A site that mixes exposed hydrocarbon, strand backbone and charged loops poses a chemical problem for a binder. Covering the hydrocarbon is favorable, but polar groups buried along with it lose their water and need new partners. The target here, a BrnT family toxin from Cyanophyceae, presents such a site to an antibody Fv.

Target sequence: MTIFMQFREFDWDQSKRYSNIEKHRIDFAAVPPIFDGHCLIREDNRQDYQEIRMCLLGQLNGIICYVVYTIRGETCRLISARRANERERRKYQESIPQDGDC

Starting design: VH: EVQLVQSGAEVKKPGESLKISCKGSGYDFTSYKLGWVRQMPGKGLEWMGDIAPKNSRTTYSEKFKVQVTISADKSISTAYLQWSSLKASDTAMYYCARNIGDDESWSLFALEYWGQGTLVTVSS VL: DIVMTQTPLSLSVTPGQPASISCRSSQSLLRYNVFNSLHWYLQKPGQSPQLLIYKASNRASGVPDRFSGSGSGTDFTLKISRVEAEDVGVYYCSQYTFFRYTFGQGTKVEIK

Co-folded model of the target and the binder:
């Protein structure tokens, strides 16, 4: 039994990929493994976006990251990725299960 | 104290329109999704859809998405469920229910607060 | 749609005895994230549903500690350590994935 299901595919806008590297030093091409670990998610309702955007907190190479994405069928479209701030890291750490099962 | 107060029972005929309401109080109405759940007589619970009042984004169960319209008026902290043309099969109890977490909550998607229900009877 | 299957559909329990209700999902509830999006509700006779357990094992506010939830992925259990008369009603499991809820068919709990 698979604990996590990855999206079948990932895509992104290449210009946003490069601007994300410039701004945040994170390449979208390196982000997909974040979905294989412990994650927190919520909808991004800050604006009236054309499609539903999701926010995710997860761990990538030992660093807690904040990722914005949309879902198009079985494809995850990455919008942005950055390191989590202190408040976000605390929220993520609080969510770590103490014992995986009862 | 969080409360969801629904409009009163309705007796309607097939083909008539109907709009029932759910008024939220004791919390920031715009920060929480509010959903609608149907329970047909003697049957279980069926989620119909919900609305995020801040931007009016709705999500519908596939079963209900052409059957009903979900809306909200955030100026009076009220959500609505409406039919353009009722059928006898719409006879049911309808509940509104609020999500446990707000729009800044992480991975909290459960229906914590429920209205008292609105009984809708559609008969000739 | 993810189908939630409850067993048993009806349960008669002697007061003070334990009860256990099972819920199985047609797909893993850990898809696209790590949390189990499985919840338990009780609808007492003539009342609105009330949330008992959220995210498989967390008791909602005001829920007695005789109620506990467990499980992960596809198989989930609600346990009542000692059933009381006030616990009668219909118990529903539910899930949330892909922005949608679905409910199990319900388990009616009665006192013998």
């Amino acid at each position: 039994m698979t604990i996590f299901m990855q999206f079948r595919e990932f895509d992104w806008d290449q210009s946003k990929r490069y601007s994300n590297i410039e701004k945040h030093r994170i390449d979208f091409a390196a982000v997909p493994p974040i979905f294989d670990g412990h994650c927190l998610i919520r909808e991004d309702n800050r604006q009236d976006y054309q499609e539903i955007r999701m926010c995710l907190l997860g761990q990538l190479n030992g660093i807690i990251c904040y990722v914005v994405y949309t879902i198009r069928g079985e494809t995850c479209r990455l919008i942005s990725a950055r390191r989590a701030n202190e408040r976000e890291r605390r929220k993520y750490q609080e969510s770590i299960p103490q014992d995986g099962d009862c | 104290e969080v409360q969801l107060v629904q409009s009163g029972a309705e007796v309607k005929k097939p083909g008539e329109s109907l709009k029932i309401s759910c008024k939220g109080s004791g919390y920031d109405f715009t920060s929480y999704k509010l959903g609608w759940v149907r329970q047909m007589p003697g049957k279980g619970l069926e989620w119909m859809g919900d609305i995020a009042p801040k931007n009016s984004r709705t999500t519908y169960s596939e079963k209900f998405k052409v059957q009903v319209t979900i809306s909200a008026d955030k100026s009076i902290s009220t959500a609505y469920l409406q039919w353009s043309s009722l059928k006898a099969s719409d006879t049911a109890m309808y509940y509104c229910a609020r999500n446990i977490g707000d729009d800044e909550s992480w991975s909290l998607f459960a229906l914590e607060y429920w209205g008292q229900g609105t009984l809708v009877t559609v008969s000739s | 749609d993810i189908v939630m299957t409850q067993t048993p559909l009806s349960l008669s329990v002697t007061p003070g005895q334990p009860a256990s209700i099972s819920c199985r999902s047609s797909q893993s509830l850990l898809r696209y994230n790590v949390f189990n999006s499985l919840h338990w509700y009780l609808q007492k006779p003539g009342q609105s549903p009330q949330l008992l357990i959220y995210k498989a094992s967390n008791r909602a506010s005001g829920v007695p500690d005789r109620f506990s939830g467990s499980g992960s992925g596809t198989d989930f259990t609600l346990k009542i350590s000692r059933v009381e008369a006030e616990d009668v009603g219909v118990y529903y499991c539910s899930q949330y994935t892909f922005f949608r809820y679905t409910f199990g068919q319900g388990t009616k709990v009665e006192i013998k």

Numbering runs sequentially along each chain and follows no antibody convention. All structures and outcomes are inferred from computer predictions, not measured.

In the starting design, CDR-H3 lies against the target strand running from L40 to E43, CDR-H2 meets the polar loop that follows, and the light chain touches nearby residues, including target M5, I41 and M54. Each trial is compared with the template, the best design so far.

## Trial 1: light-chain L30Y

In this binder, light-chain L30Y is predicted to leave binding about the same. The CDR-L1 leucine only grazes target F4 and M5, and tyrosine finds no lasting contact. The pose shifts and light-chain N33 comes off target I41, apparently at little cost. The starting design remains the template.

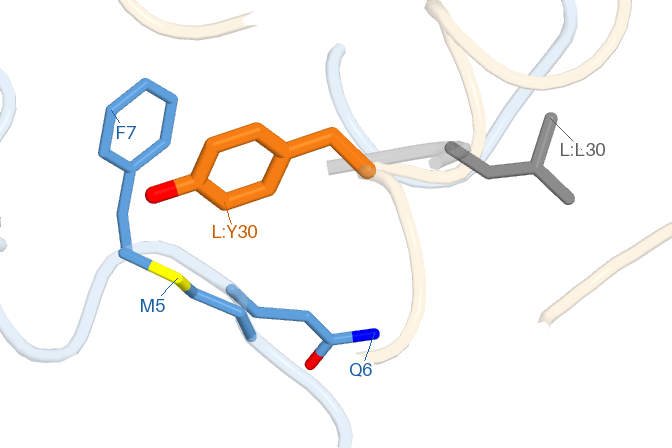
Light-chain L30Y near target M5, Q6 and F7, with the old binder laid onto the new pose, the old side chain gray, the new one orange and target residues blue. Here and below, any dashes link polar atoms that lie close in one sampled model; the text follows the consensus of the predictions, so the two can differ.

## Trial 2: heavy-chain R57W

As a variant of the template, heavy-chain R57W is predicted to be a far weaker binder. This CDR-H2 arginine hydrogen-bonds to target N45 and the backbone of Y49 while resting against I52. With tryptophan, the complex has no reliable pose. A rigid indole probably cannot reproduce the reach and hydrogen bonding of arginine, and the edit is dropped.

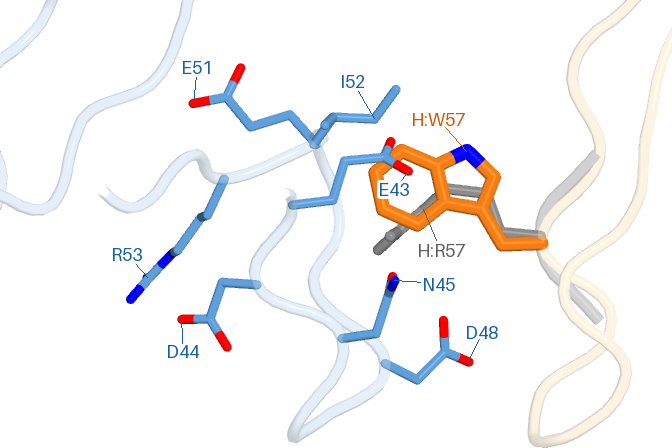
Heavy-chain R57W laid onto the earlier pose, near target N45, D48, E51 and I52.

## Trial 3: heavy-chain R57L

If heavy-chain R57L is engineered into this binder, the target is expected to find it a much looser partner. No dependable pose emerges. Leucine could in principle pack against target I52, but its side chain cannot hydrogen-bond to N45 or Y49. Since both a large and a smaller hydrophobic residue fare badly, the polar tip of arginine seems important. The template keeps it.

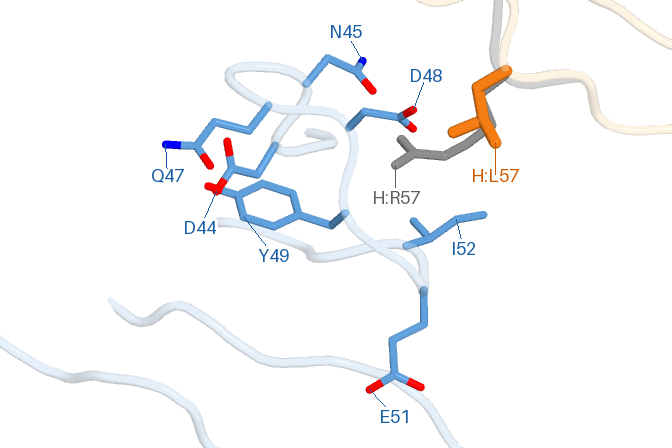
Heavy-chain R57L laid onto the earlier pose, near target N45, Y49 and I52.

## Trial 4: heavy-chain S107N

Heavy-chain S107N boosts this design's predicted binding. The CDR-H3 serine hydrogen-bonds to the backbone of target I41 through both its side chain and its own backbone. Asparagine preserves that pairing, reaches the backbone of target C39 and leans on L40.

The longer amide appears to satisfy more of the strand's polar edge. That seems to outweigh the contacts lost between heavy-chain W106 and target Y66, and between light-chain N33 and target I41. The edit joins the template.

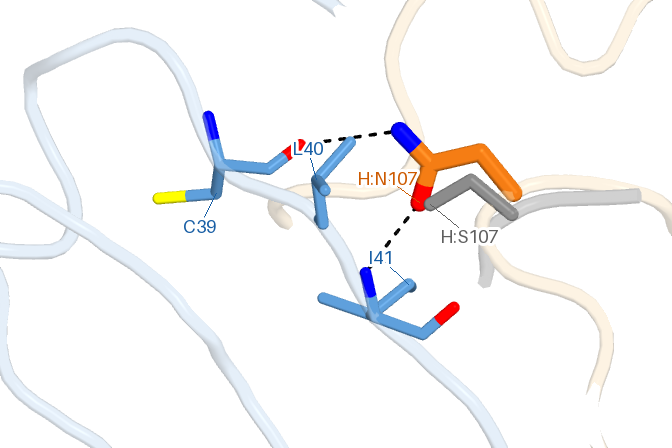
Heavy-chain S107N beside target C39, L40 and I41.

## Trial 5: heavy-chain K33R

The heavy-chain K33R variant is modelled as a much weaker binder than the template. In CDR-H1, lysine lies against target E43 and forms a salt bridge with it. Arginine keeps the charge, yet the binder can no longer be placed with confidence. Its broader guanidinium group may not fit where lysine's compact amine does. Lysine stays.

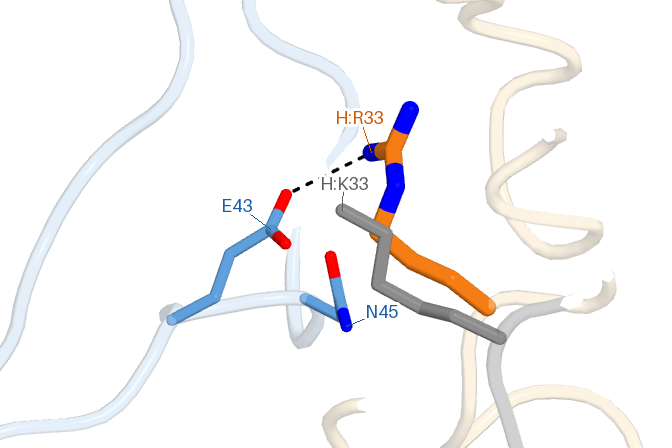
Heavy-chain K33R beside target E43 and N45.

## Trial 6: heavy-chain N107W

With heavy-chain N107W built in, the target is expected to find the binder a far looser partner. Tryptophan removes the amide that bonds to the backbone of target C39 and I41, and the pose becomes uncertain. So large a ring probably also crowds the close pairing of the backbones. The edit is not kept.

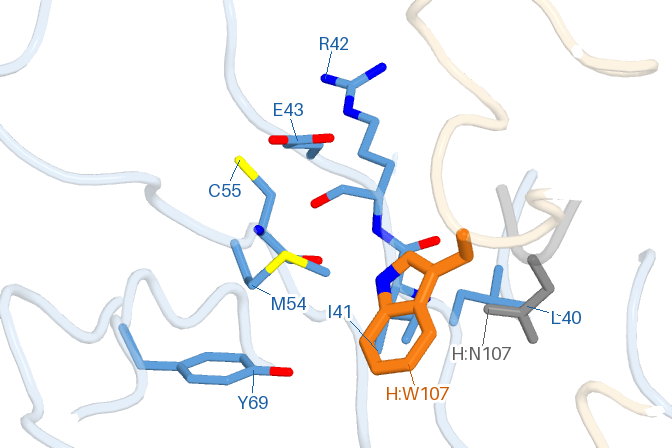
Heavy-chain N107W laid onto the earlier pose, near target L40, I41, R42 and M54.

## Trial 7: heavy-chain R57S/light-chain R31S

In this binder, heavy-chain R57S/light-chain R31S sharply reduces predicted binding. In the template, heavy-chain R57 bonds to the backbone of target Y49 and Q50 and lies along E51 and I52. Light-chain R31, in CDR-L1, pairs its backbone with that of target Q6.

The variant yields no trustworthy pose. Earlier replacements of heavy-chain R57 make its loss the likelier cause, but this trial cannot separate the edits. Neither is carried forward.

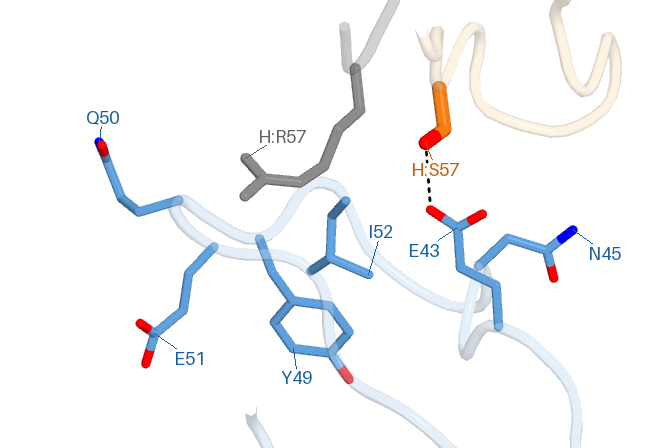
Heavy-chain R57S near target Y49, Q50, E51 and I52.

## Trial 8: light-chain Y32F/V34T

As a variant of the template, light-chain Y32F/V34T is predicted to be a far stronger binder. Before the edits, these CDR-L1 positions do little: tyrosine skims target Q6 and E74, and valine has no consistent partner. Afterward, phenylalanine nestles among target F7, F35, C39 and I41, while threonine touches target H38 and hydrogen-bonds to the backbone of C39.

Removing tyrosine's hydroxyl plausibly makes the ring easier to bury, and threonine adds a hydroxyl to a valine-like shape where the target can use one. Neither edit is tested alone, so the credit belongs to the pair. Both enter the template.

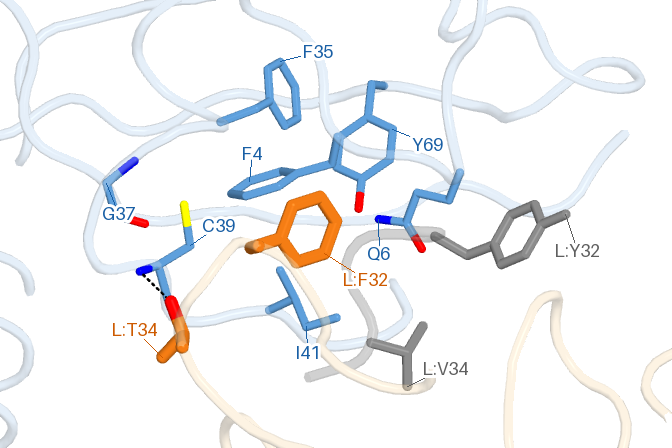
Light-chain Y32F/V34T near target F35, C39 and I41, with the old binder laid onto the new pose.

## Trial 9: heavy-chain W106D

If heavy-chain W106D is introduced, the target is expected to find this binder a much looser partner. The CDR-H3 tryptophan spreads across target L40, I41 and R42 on one strand, C55, L56 and L57 on another, and helical K91. With aspartate, no convincing pose remains. A small carboxylate presumably cannot cover this largely nonpolar surface, and is costly to strip of water. Tryptophan is retained.

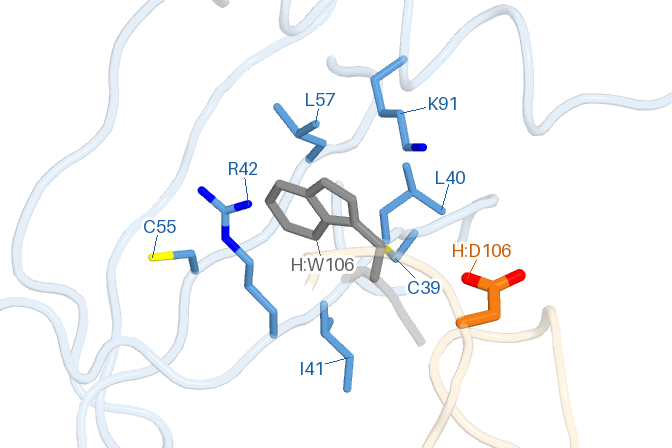
Heavy-chain W106D laid onto the earlier pose, near target L40, R42, C55, L57 and K91.

## Trial 10: heavy-chain D103G

Heavy-chain D103G reduces this design's computed binding. Aspartate and glycine both only brush target R42 and E43, so direct contacts do not explain the result. Elsewhere, heavy-chain E104 gains a salt bridge with target R42, while heavy-chain N55 trades its hydrogen bond to target N45 for contact with Q47. Glycine may make CDR-H3 too flexible. The template is unchanged.

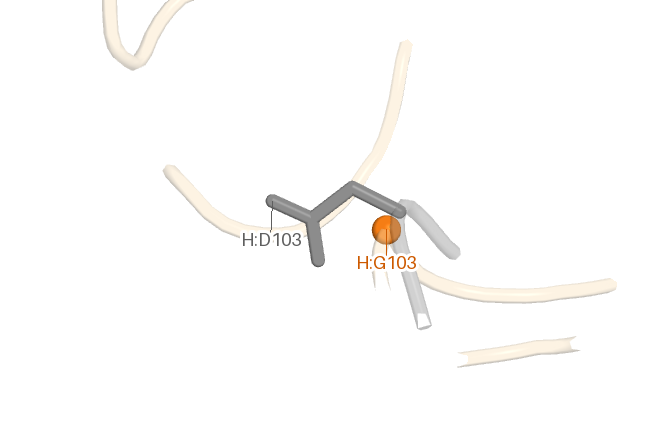
Heavy-chain D103G, with no target residue close enough to be drawn.

## Trial 11: heavy-chain A52S

The heavy-chain A52S variant is predicted to be about as effective a binder as the template. Alanine in CDR-H2 sits against target N45, whereas serine makes only glancing contact. Heavy-chain N55 also loses its packing there. A small polar side chain seems tolerated but brings no advantage, so alanine stays.

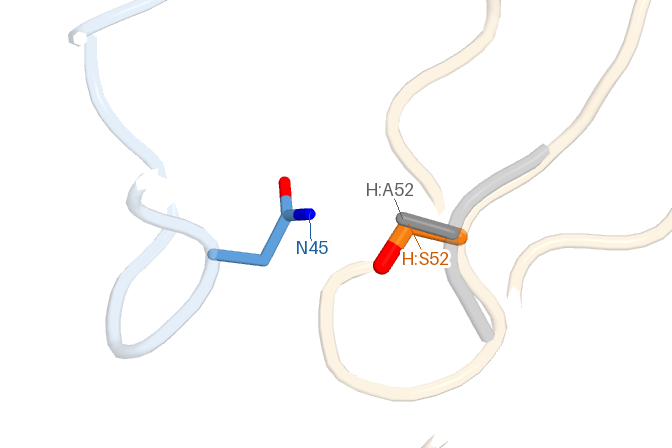
Heavy-chain A52S beside target N45.

## Trial 12: heavy-chain N107I

With heavy-chain N107I in place, the target is expected to find the binder a far looser partner. The pose is left unresolved. Isoleucine is close to asparagine in size, but its branched hydrocarbon cannot bond to the backbone of target C39 or I41. Taken with the tryptophan result, this suggests that the position needs a compact polar group. The edit is discarded.

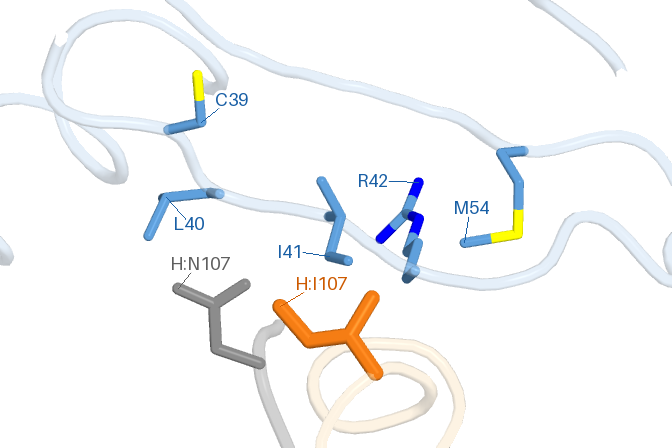
Heavy-chain N107I laid onto the earlier pose, near target C39, L40 and I41.

## Trial 13: heavy-chain K54N

In this binder, heavy-chain K54N greatly reduces predicted binding. The CDR-H2 lysine scarcely reaches target N45, while asparagine bonds to the backbone of target N45 and R46 and rests on R46. However, heavy-chain N55 loses its hydrogen bond and packing with target N45. Heavy-chain E104 loses its backbone hydrogen bond to target R42, though it gains a salt bridge with R87.

The new contacts may come at the expense of better ones, or lysine's charge may suit this acidic loop from a distance. The template keeps lysine.

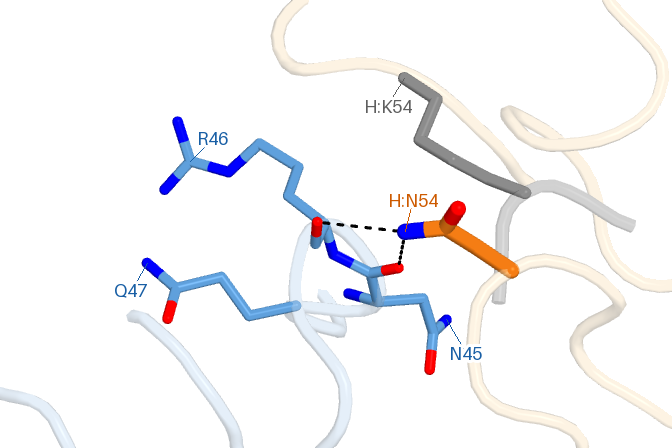
Heavy-chain K54N beside target N45, R46 and Q47.

## Trial 14: heavy-chain A52L/light-chain F99E

As a variant of the template, heavy-chain A52L/light-chain F99E is modelled as a weaker binder. The CDR-L3 phenylalanine covers target E43, I52, M54 and I71. Glutamate still touches I52 and M54, but loses I71 and brings a negative charge close to E43.

In the heavy chain, leucine keeps alanine's contact with target N45, but nearby N55 loses its hold on target N45 and the Q47 backbone. Charge repulsion and crowding could each contribute, and neither edit is kept.

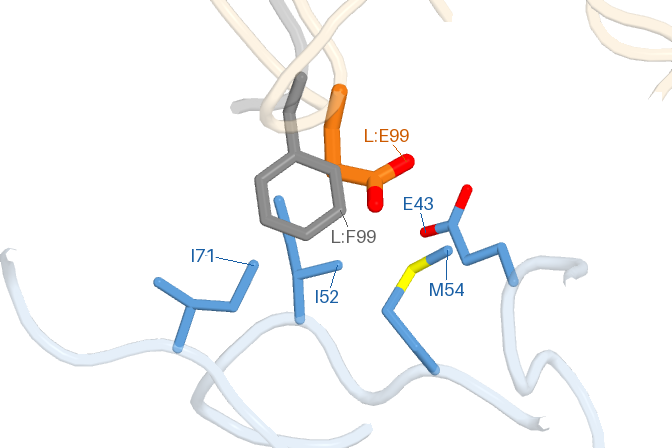
Light-chain F99E among target E43, I52, M54 and I71.

## Trial 15: heavy-chain N107S

If heavy-chain N107S is engineered into this binder, the target is expected to find it a looser partner. Returning to serine preserves the bonding to target I41 but gives up C39 and L40. The penalty is milder than with tryptophan or isoleucine, consistent with serine having suitable chemistry but less reach. Asparagine remains.

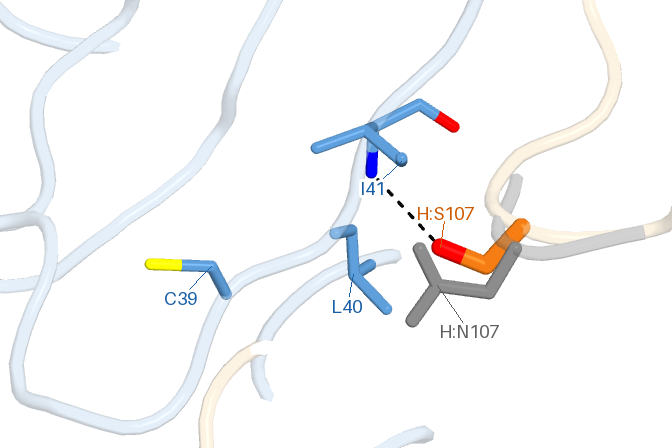
Heavy-chain N107S beside target C39, L40 and I41.

## Trial 16: light-chain R31I

Light-chain R31I boosts this design's predicted binding. Arginine in the template hydrogen-bonds to target Q6. Isoleucine instead settles against F4 in the target's N-terminal helix, and light-chain F98 in CDR-L3 gains contact with the same residue. Covering this aromatic side chain is probably worth more than a hydrogen bond that water can replace. The edit joins the template.

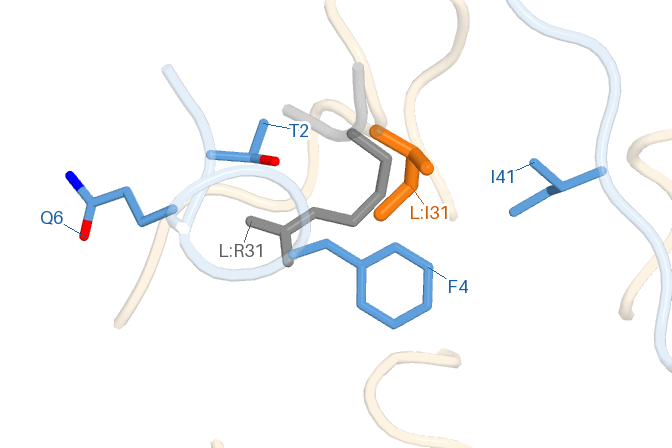
Light-chain R31I near target T2, F4, Q6 and I41.

## Trial 17: heavy-chain F109W

The heavy-chain F109W variant is computed to bind about as well as the template. Either ring in CDR-H3 contacts target I41. Tryptophan also reaches target R42, while heavy-chain N55 loses touch with target D48. There appears to be room for a larger aromatic group but no net benefit, so phenylalanine stays.

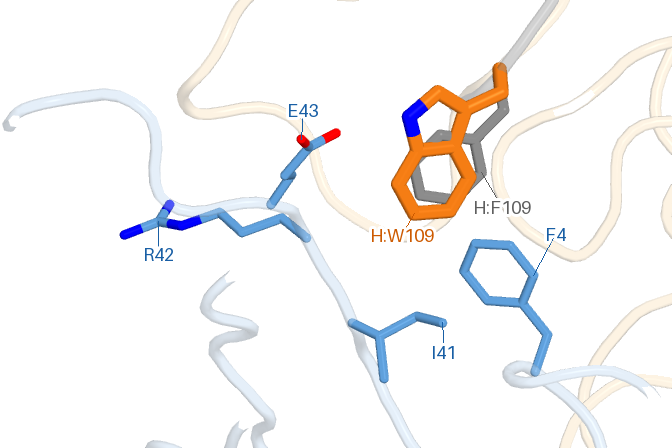
Heavy-chain F109W near target F4, I41, R42 and E43.

## Trial 18: light-chain F32N

With light-chain F32N built in, the target is expected to find the binder a much looser partner. Phenylalanine lies among target M5, F7, F35, C39 and I41, of which asparagine retains only C39. Light-chain F98 also loses target F4. A small polar amide seems a poor match for this hydrophobic patch, and the edit is dropped.

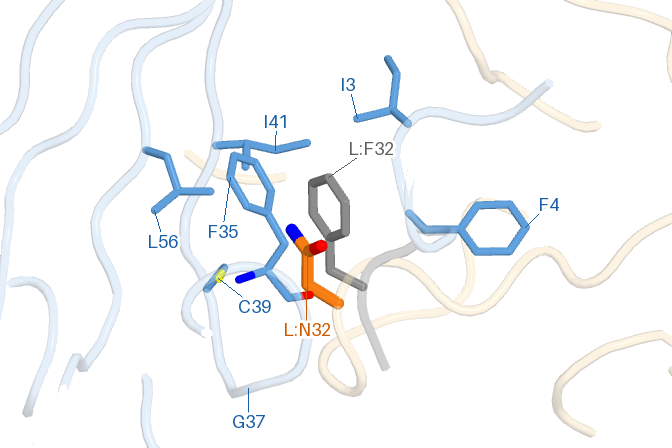
Light-chain F32N near target F4, F35, C39 and I41.

## The resulting design

The best design carries heavy-chain S107N and light-chain R31I/Y32F/V34T. It is predicted to bind far better than the starting design, with a confidently modelled interface.

Final sequence: VH: EVQLVQSGAEVKKPGESLKISCKGSGYDFTSYKLGWVRQMPGKGLEWMGDIAPKNSRTTYSEKFKVQVTISADKSISTAYLQWSSLKASDTAMYYCARNIGDDESWNLFALEYWGQGTLVTVSS VL: DIVMTQTPLSLSVTPGQPASISCRSSQSLLIFNTFNSLHWYLQKPGQSPQLLIYKASNRASGVPDRFSGSGSGTDFTLKISRVEAEDVGVYYCSQYTFFRYTFGQGTKVEIK

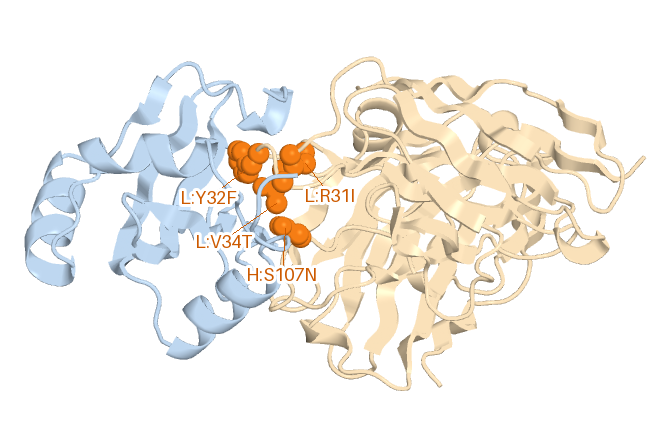
The whole final complex, with the target pale blue, the binder pale orange and side chains that differ from the start as orange spheres.

Along the target strand around I41, the predictions favor a broad aromatic side chain at heavy-chain 106 and a compact hydrogen-bonding one at 107, where asparagine outranks serine. Around target E43 and the following loop, they favor keeping heavy-chain K33, K54 and R57. Toward the target's N-terminal helix and neighboring hydrophobic patch, they favor nonpolar light-chain I31 and F32. Light-chain T34 and F99 also appear well suited, though each is tested only in a paired edit.

The predictions disfavor small polar or charged replacements for the aromatic rings at heavy-chain 106 and light-chain 32, hydrophobic residues at heavy-chain 57 or 107, glycine at heavy-chain 103, and probably a negative charge facing target E43. Shape matters along with charge, so even arginine in place of heavy-chain K33 is predicted to weaken binding greatly.